Designing a minibinder for a HEAT repeat domain-containing protein

Target, a HEAT repeat domain-containing protein: MDHKTTNKKMNQYIKELFHEEDWHLRAEAALQLGHLKDARATNLLCRALQKEEDPSVVNRIIEALGKIGDPRATIRIIERLEKEIKKEPLDKFKITYMIESLMELQDKRALTPISRFLNSEDQDLKDLAEKAFDKILPNWREIIEKERNKSVSDIFHLKM

Starting binder: MSRLRRKLLEALEKSRGSGAYPKAVIAFAKMSPEEFIRRILSFVAMGFSPEVIDLMLEVRRESE

Predicted structure:
Amino acid sequence: MDHKTTNKKMNQYIKELFHEEDWHLRAEAALQLGHLKDARATNLLCRALQKEEDPSVVNRIIEALGKIGDPRATIRIIERLEKEIKKEPLDKFKITYMIESLMELQDKRALTPISRFLNSEDQDLKDLAEKAFDKILPNWREIIEKERNKSVSDIFHLKM
Amino acid sequence: MSRLRRKLLEALEKSRGSGAYPKAVIAFAKMSPEEFIRRILSFVAMGFSPEVIDLMLEVRRESE
Repeated sequence: MDHKTTNKKMNQYIKELFHEEDWHLRAEAALQLGHLKDARATNLLCRALQKEEDPSVVNRIIEALGKIGDPRATIRIIERLEKEIKKEPLDKFKITYMIESLMELQDKRALTPISRFLNSEDQDLKDLAEKAFDKILPNWREIIEKERNKSVSDIFHLKM
Repeated sequence: MSRLRRKLLEALEKSRGSGAYPKAVIAFAKMSPEEFIRRILSFVAMGFSPEVIDLMLEVRRESE
């Protein structure tokens, strides 16, 4: 597909994402932008993410950003994840979309907010965080095993 | 010492019963991102709850 055809499709989906009143059409536009995998849509998708209030459209935008794979999106998804972590109860569905997108982005900055789920009582979120760490920091299980036998005193005196 | 750092120290001491934690908490601000992730993983290995990890993140953010 040449650049002129891709630009025309991308411009059309961006118009739909920002201007369609029907959430189904906005969600479909976000999905199609993800399929194009064109990093030029990243900043506009991030802007739409800030504006969008429909949870289905939000999830599709987050998914599209992961498919595009542009690390400029990482910070925006992390900001949303940090807001969701503060909610009671947690919206497990939204959090799953965010972590899955962050796994696709493979940006090490995502590890910090994801790490709180490694000891989660929710097994699904724990498993998902482990998958994210497996993908982004594959030696993390070796780090865990080395640290498991250390006392708090040893950790703080030996290297801190 | 900030109120948030004090809360983290109390949570750490309650969870593990160690007086060595105050030095580690003060050092969080100076760690590189790679060092901070490794430190989080050590706390995960010790069995600290997500709420304690959240406090670690808050303490580091305040130091900036």

All structures and outcomes here come from computational predictions of the interface, not from measurements.

1. Q: What does I37Q/A45R do to the starting binder? A: Predicted affinity falls sharply, and no reliable binding mode emerges. Originally, Ile37 rests against target Leu111 and Phe133, and Ala45 against target Ile144, Glu147 and Arg148. Glutamine may be too polar for the first site, or arginine too bulky for the second. The starting design remains the incumbent.

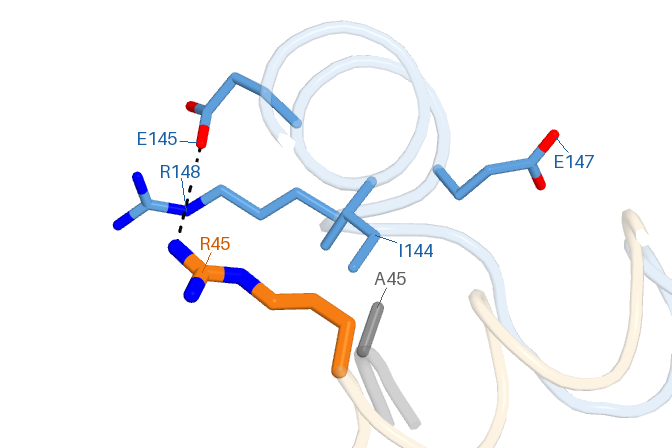
A45R beside target Ile144, Glu145, Glu147 and Arg148, with the old side chain gray, the new one orange and target residues blue. In every panel, a dashed line is a polar contact in that particular model; some don't hold up in repeat predictions, and the text doesn't count them.

2. Q: How does R16K/R39E/E58S compare? A: Predicted affinity is essentially unchanged, so the incumbent stays. The binder shifts, and none of the new residues keeps a stable contact. Arg16 had leaned on target Val152, while Arg39 and Glu58 only grazed the target, so there was probably little to lose.

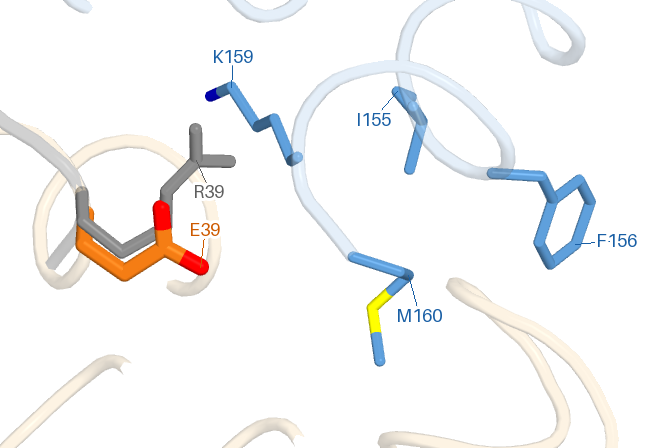
R39E with target Ile155, Phe156, Lys159 and Met160.

3. Q: What follows from I37F/F43A/L57I? A: The modelled interface improves, and this variant becomes the incumbent. Phe37, on binder helix 3, keeps target Leu111 and Phe133 and adds Lys108, Thr112 and Leu137. Ala43 gives up target Phe156, while Ile57 retains Thr112. As the binder shifts, its Arg38 and Ser42 make polar contacts with target Glu147. The ring plausibly fills a largely hydrophobic patch better, though its contribution is not isolated.

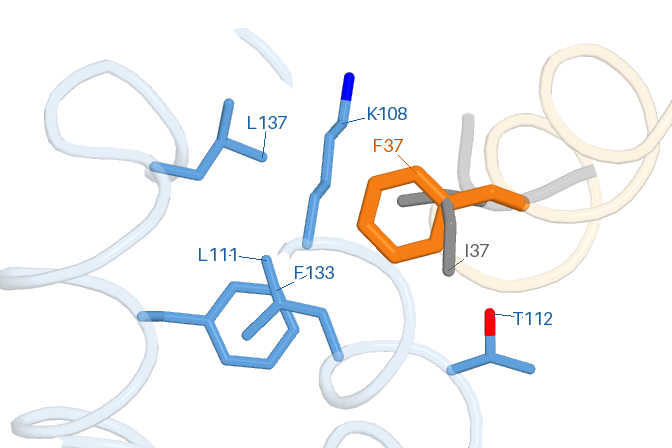
I37F with target Lys108, Leu111, Thr112, Phe133 and Leu137.

4. Q: What about F37I/L41I? A: Predicted affinity drops steeply, and the incumbent stands. Ile37 reaches only target Leu111 and Thr112. Ile41 keeps target Phe133 and Ile144 and adds Ile143, but binder Arg38 loses its salt bridge to target Glu147. Both replacements are hydrophobic, suggesting that shape matters as well as greasiness.

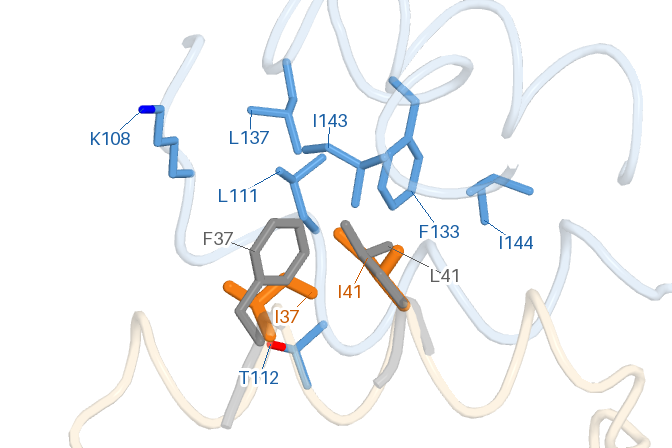
F37I/L41I with target Lys108, Leu111, Thr112, Phe133, Leu137, Ile143 and Ile144.

5. Q: How does helix 4 respond to D54E/I57K/R61L? A: The variant is computed to be strongly unfavorable and is dropped. Glu54 preserves the salt bridge to target Arg116 but approaches the like-charged Glu82. Lys57 pairs with that glutamate in place of Arg61, abandoning target Thr112, which binder Phe36 also loses. The new ion pair apparently cannot offset the repulsion and lost packing.

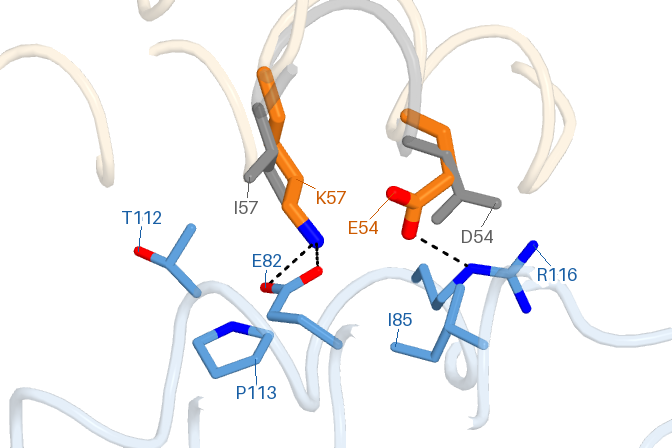
D54E/I57K with target Glu82, Ile85, Thr112, Pro113 and Arg116.

6. Q: Where does R38K/F48Q/D54E lead? A: Predicted affinity decreases, leaving the incumbent in place. Lys38 lacks arginine's salt bridge to target Glu147 and sits near the positive Lys150. Gln48 keeps the backbone hydrogen bond to target Asn119 but loses Val152, while Glu54 still pairs with target Arg116. Even a replacement that conserves charge can evidently change partners.

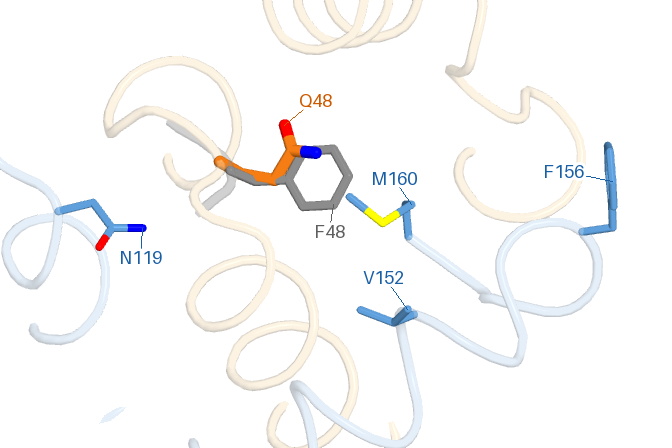
F48Q with target Asn119, Val152, Phe156 and Met160.

7. Q: What happens with R38S/I40G/S42Y? A: The modelled interface deteriorates badly, with no dependable placement of the binder, and the variant is discarded. Arg38 and Ser42 both engaged target Glu147, whereas Ile40 only brushed target Thr112 and Ser115. Lost polar bonds, crowding by tyrosine and a helix loosened by glycine are all possible causes.

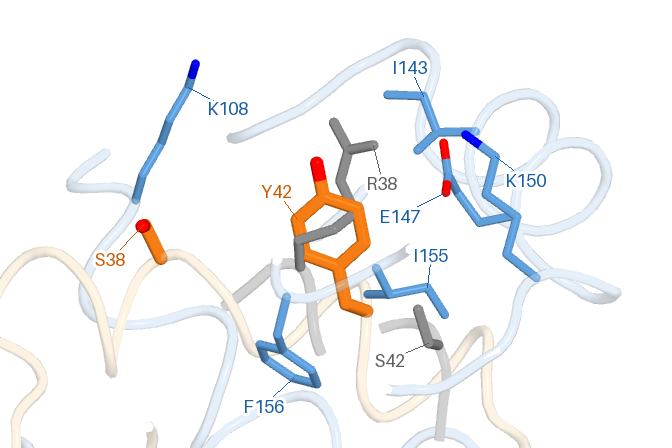
S42Y/R38S with target Lys108, Ile143, Glu147, Lys150, Ile155 and Phe156.

8. Q: What is the effect of G19H/R39A/D54T? A: It is expected to enhance affinity and becomes the incumbent. Thr54 trades the salt bridge to target Arg116 for a hydrogen bond and nestles against target Ile85 and Lys86. Ala39 gives up hydrogen bonds to target Ile155 and His157 but touches Phe156. His19, in a loop, makes no lasting contact. A compact, neutral residue at 54 may suit the mixed charges nearby.

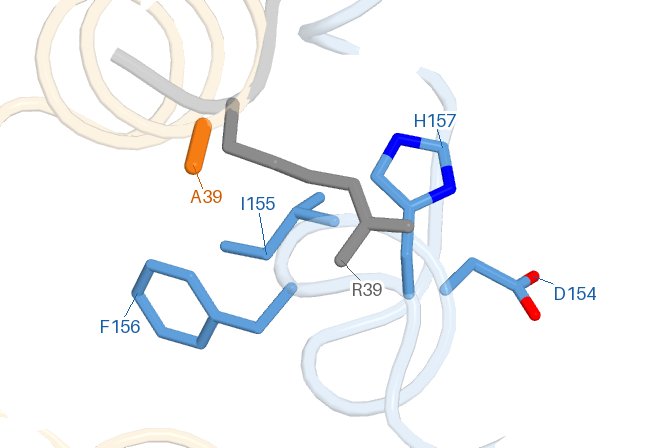
R39A with target Asp154, Ile155, Phe156 and His157.

9. Q: How does L12I/F37L/I40F fare? A: Predicted affinity falls, so the incumbent holds. Ile12 gains target Val152 and Phe156, and Phe40 settles on target Thr112, but Leu37 retains only Leu111 from the ring's broad footprint. As in variant 4, an aliphatic side chain at 37 seems to underfill the site.

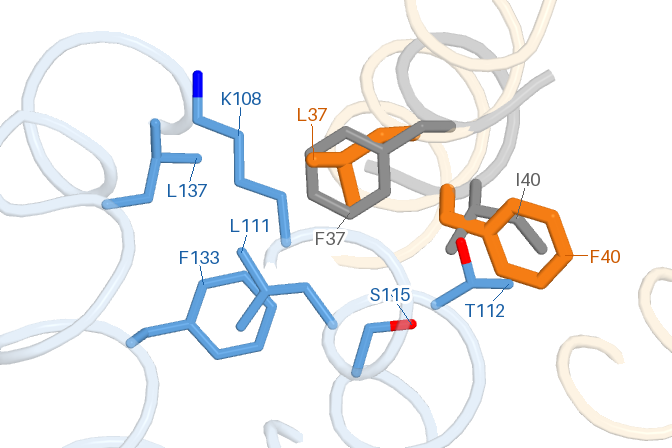
F37L/I40F with target Lys108, Leu111, Thr112, Ser115, Phe133 and Leu137.

10. Q: What comes of A24L/F36M/I57H? A: It is computed to be unfavorable and is set aside. Leu24 extends from target Phe156 to Val152 and Leu158, and His57 adds hydrogen bonds to target Glu82 and Thr112. Met36, however, loses phenylalanine's contact with Thr112. That loss, or the cost of burying a polar histidine, may outweigh the gains.

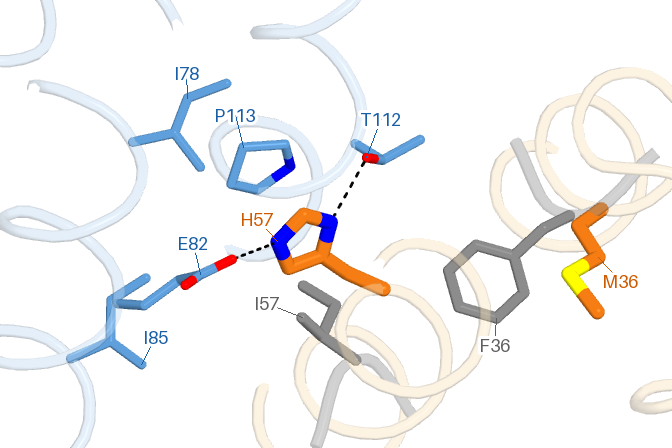
I57H/F36M with target Ile78, Glu82, Ile85, Thr112 and Pro113.

11. Q: And F36S/A39D/I57P? A: Predicted affinity decreases drastically, no credible complex forms, and the incumbent is kept. The replacements remove the hydrophobic side chains at 36 and 57 that met target Thr112, and put a charge where Ala39 touched target Phe156. Proline may also disrupt helix 4.

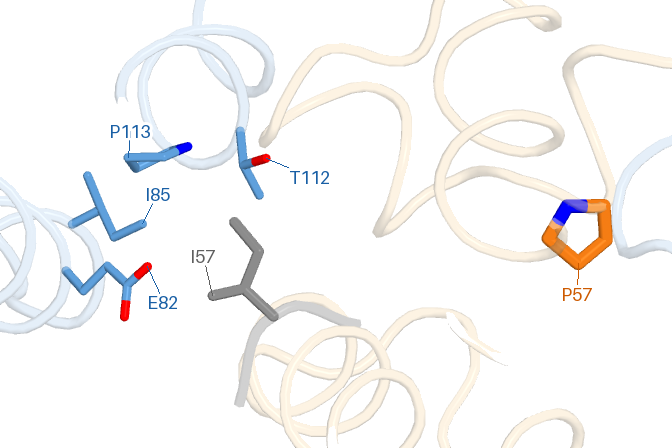
I57P, with the variant laid onto the earlier design's pose, beside target Glu82, Ile85, Thr112 and Pro113.

12. Q: What does S42T/M46L/E51Y change? A: The modelled interface is about as good as before, and the incumbent stays. Thr42 preserves the hydrogen bond to target Glu147. Leu46 spreads beyond target Ile155 to Arg148, Lys150, Ser151 and Val152, while Tyr51 has no stable partner. The contacts do not explain why the wider packing brings no gain.

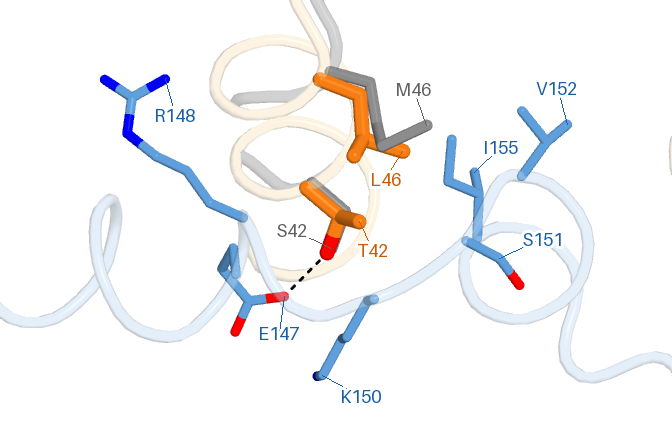
M46L/S42T with target Glu147, Arg148, Lys150, Ser151, Val152 and Ile155.

13. Q: What results from S15E/M46Y? A: Predicted affinity rises, making this variant the incumbent. Met46 touched only target Ile155; Tyr46 also lies along target Lys150, Ser151 and Val152 and hydrogen-bonds to the backbone of Lys150 and Ser151. Since position 15 stays clear of the target, tyrosine is the likelier contributor, perhaps through polar bonds that leucine's side chain cannot supply.

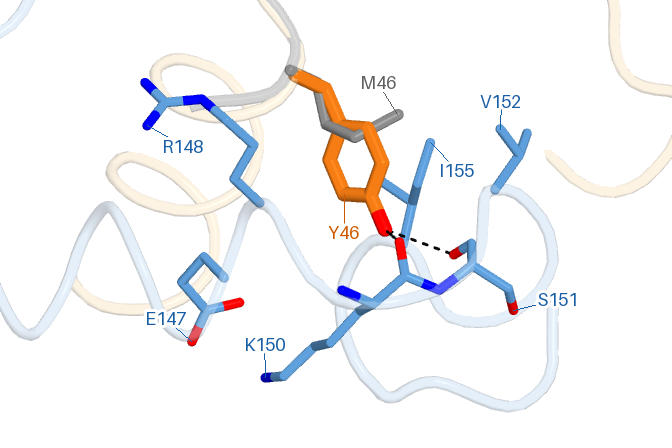
M46Y with target Glu147, Arg148, Lys150, Ser151, Val152 and Ile155.

14. Q: How does E34L/R38K/R61G perform? A: It is expected to reduce affinity and is not kept. Leu34 and Gly61 forfeit salt bridges to target Lys108 and Glu82, respectively, and find no substitutes. Position 38 makes only glancing contact before and after, so the lost ion pairs are the more probable cause.

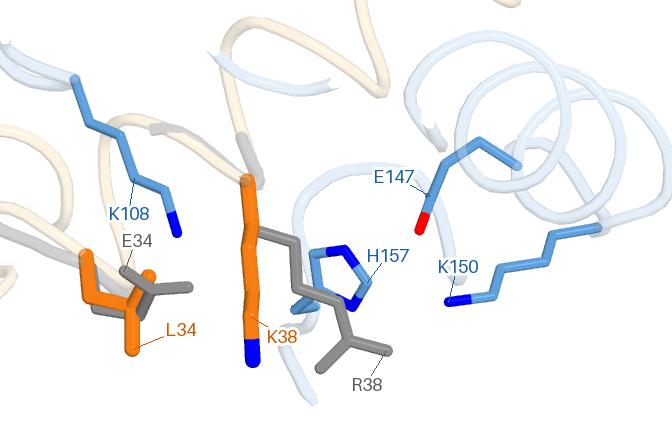
R38K/E34L with target Lys108, Glu147, Lys150 and His157.

15. Q: What does S2T/L12M/A29R bring? A: Predicted affinity holds roughly level, and the incumbent remains. Met12, on helix 1, meets target Phe156 as leucine did, and positions 2 and 29 stay off the interface. Binder Tyr46 loses some of its contacts without an evident net cost.

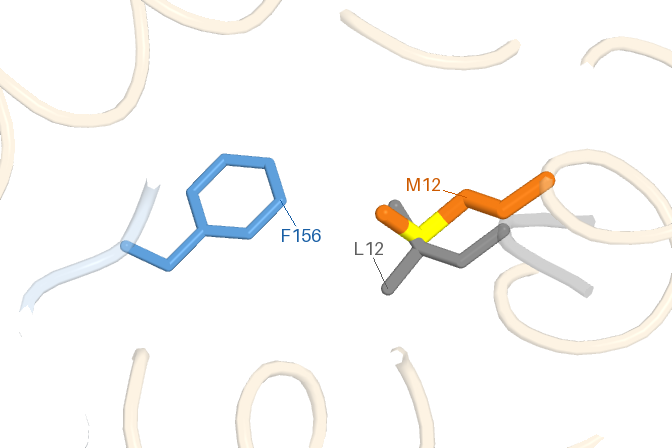
L12M with target Phe156.

16. Q: How does the binder take L41I/V44T/I53L? A: The modelled interface deteriorates, so the variant is dropped. Ile41 keeps target Phe133 and Thr44 keeps target Leu118 and the backbone bond to Asn119, but both lose Ile144. Leu53 still rests on target Arg116. Altered branching at 41 or added polarity at 44 may loosen this hydrophobic cluster.

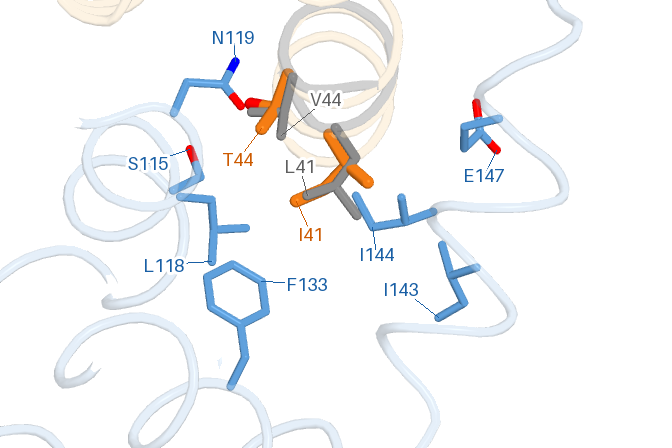
V44T/L41I with target Ser115, Leu118, Asn119, Phe133, Ile143, Ile144 and Glu147.

17. Q: What is the outcome of I40S/S42H/P50M? A: Predicted affinity falls markedly, and the incumbent is retained. Ser40 gains a hydrogen bond to target Ser115, His42 bonds to the backbone of target Glu147, and Met50 exchanges target Asn119 for Phe117 and Ser120. Elsewhere, binder Glu34, Leu12 and Met31 lose their target partners. Bulk at 42, or lost support for the binder's fold at 40 or 50, could be responsible.

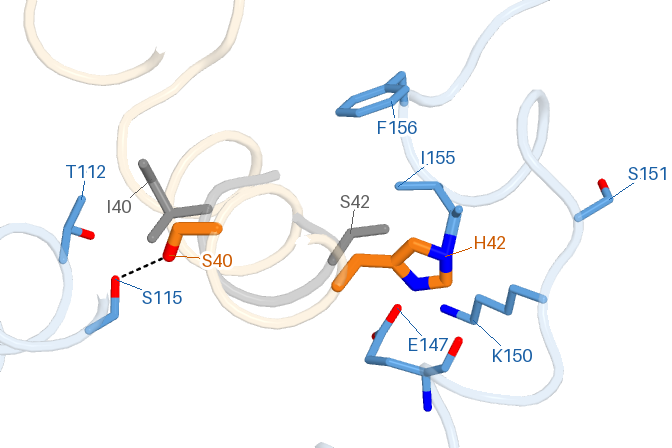
S42H/I40S with target Thr112, Ser115, Glu147, Lys150, Ser151, Ile155 and Phe156.

The best design is variant 13, which carries S15E/G19H/I37F/R39A/F43A/M46Y/D54T/L57I. Its interface is confidently modelled, and its predicted affinity is far above that of the start.

Final binder: MSRLRRKLLEALEKERGSHAYPKAVIAFAKMSPEEFFRAILSAVAYGFSPEVITLMIEVRRESE

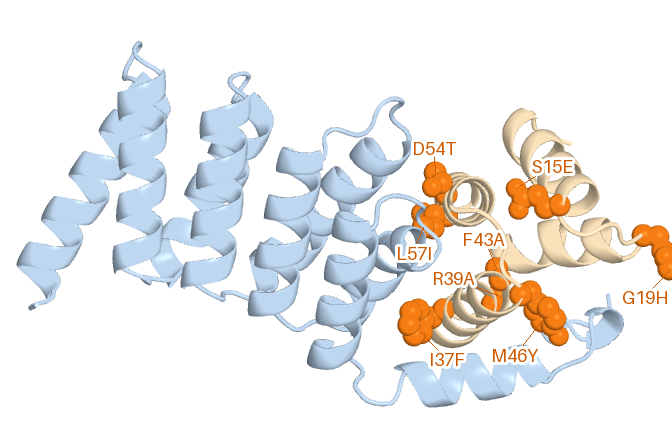
The whole final complex, with the target pale blue, the binder pale orange and side chains that differ from the start as orange spheres.

What does this target want? Because replacements came in groups, each preference is an inference. The predictions favor a hydrophobic face on binder helix 3: Phe37 against target Leu111, Thr112 and Leu137, Leu41 against Phe133 and Ile144, and Val44 against Leu118 and Ile144. They also favor a small Ala45, serine or threonine at 42 to bond with target Glu147, and Tyr46 to combine packing with hydrogen bonds to the target backbone at Lys150 and Ser151.

Around that face, the predictions favor binder Phe36 and Ile57 on target Thr112, a compact polar Thr54 beside target Arg116, and salt bridges from binder Glu34 and Arg61 to target Lys108 and Glu82. Binder Leu12, Tyr21, Ala24 and Phe28 provide nonpolar contact with target Phe156.

The predictions argue against smaller or polar side chains at binder position 37, isoleucine at 41, bulk at 42 or 45, glutamate at 54, glycine or proline within the contact helices, and giving up existing packing or salt bridges simply to add contacts elsewhere.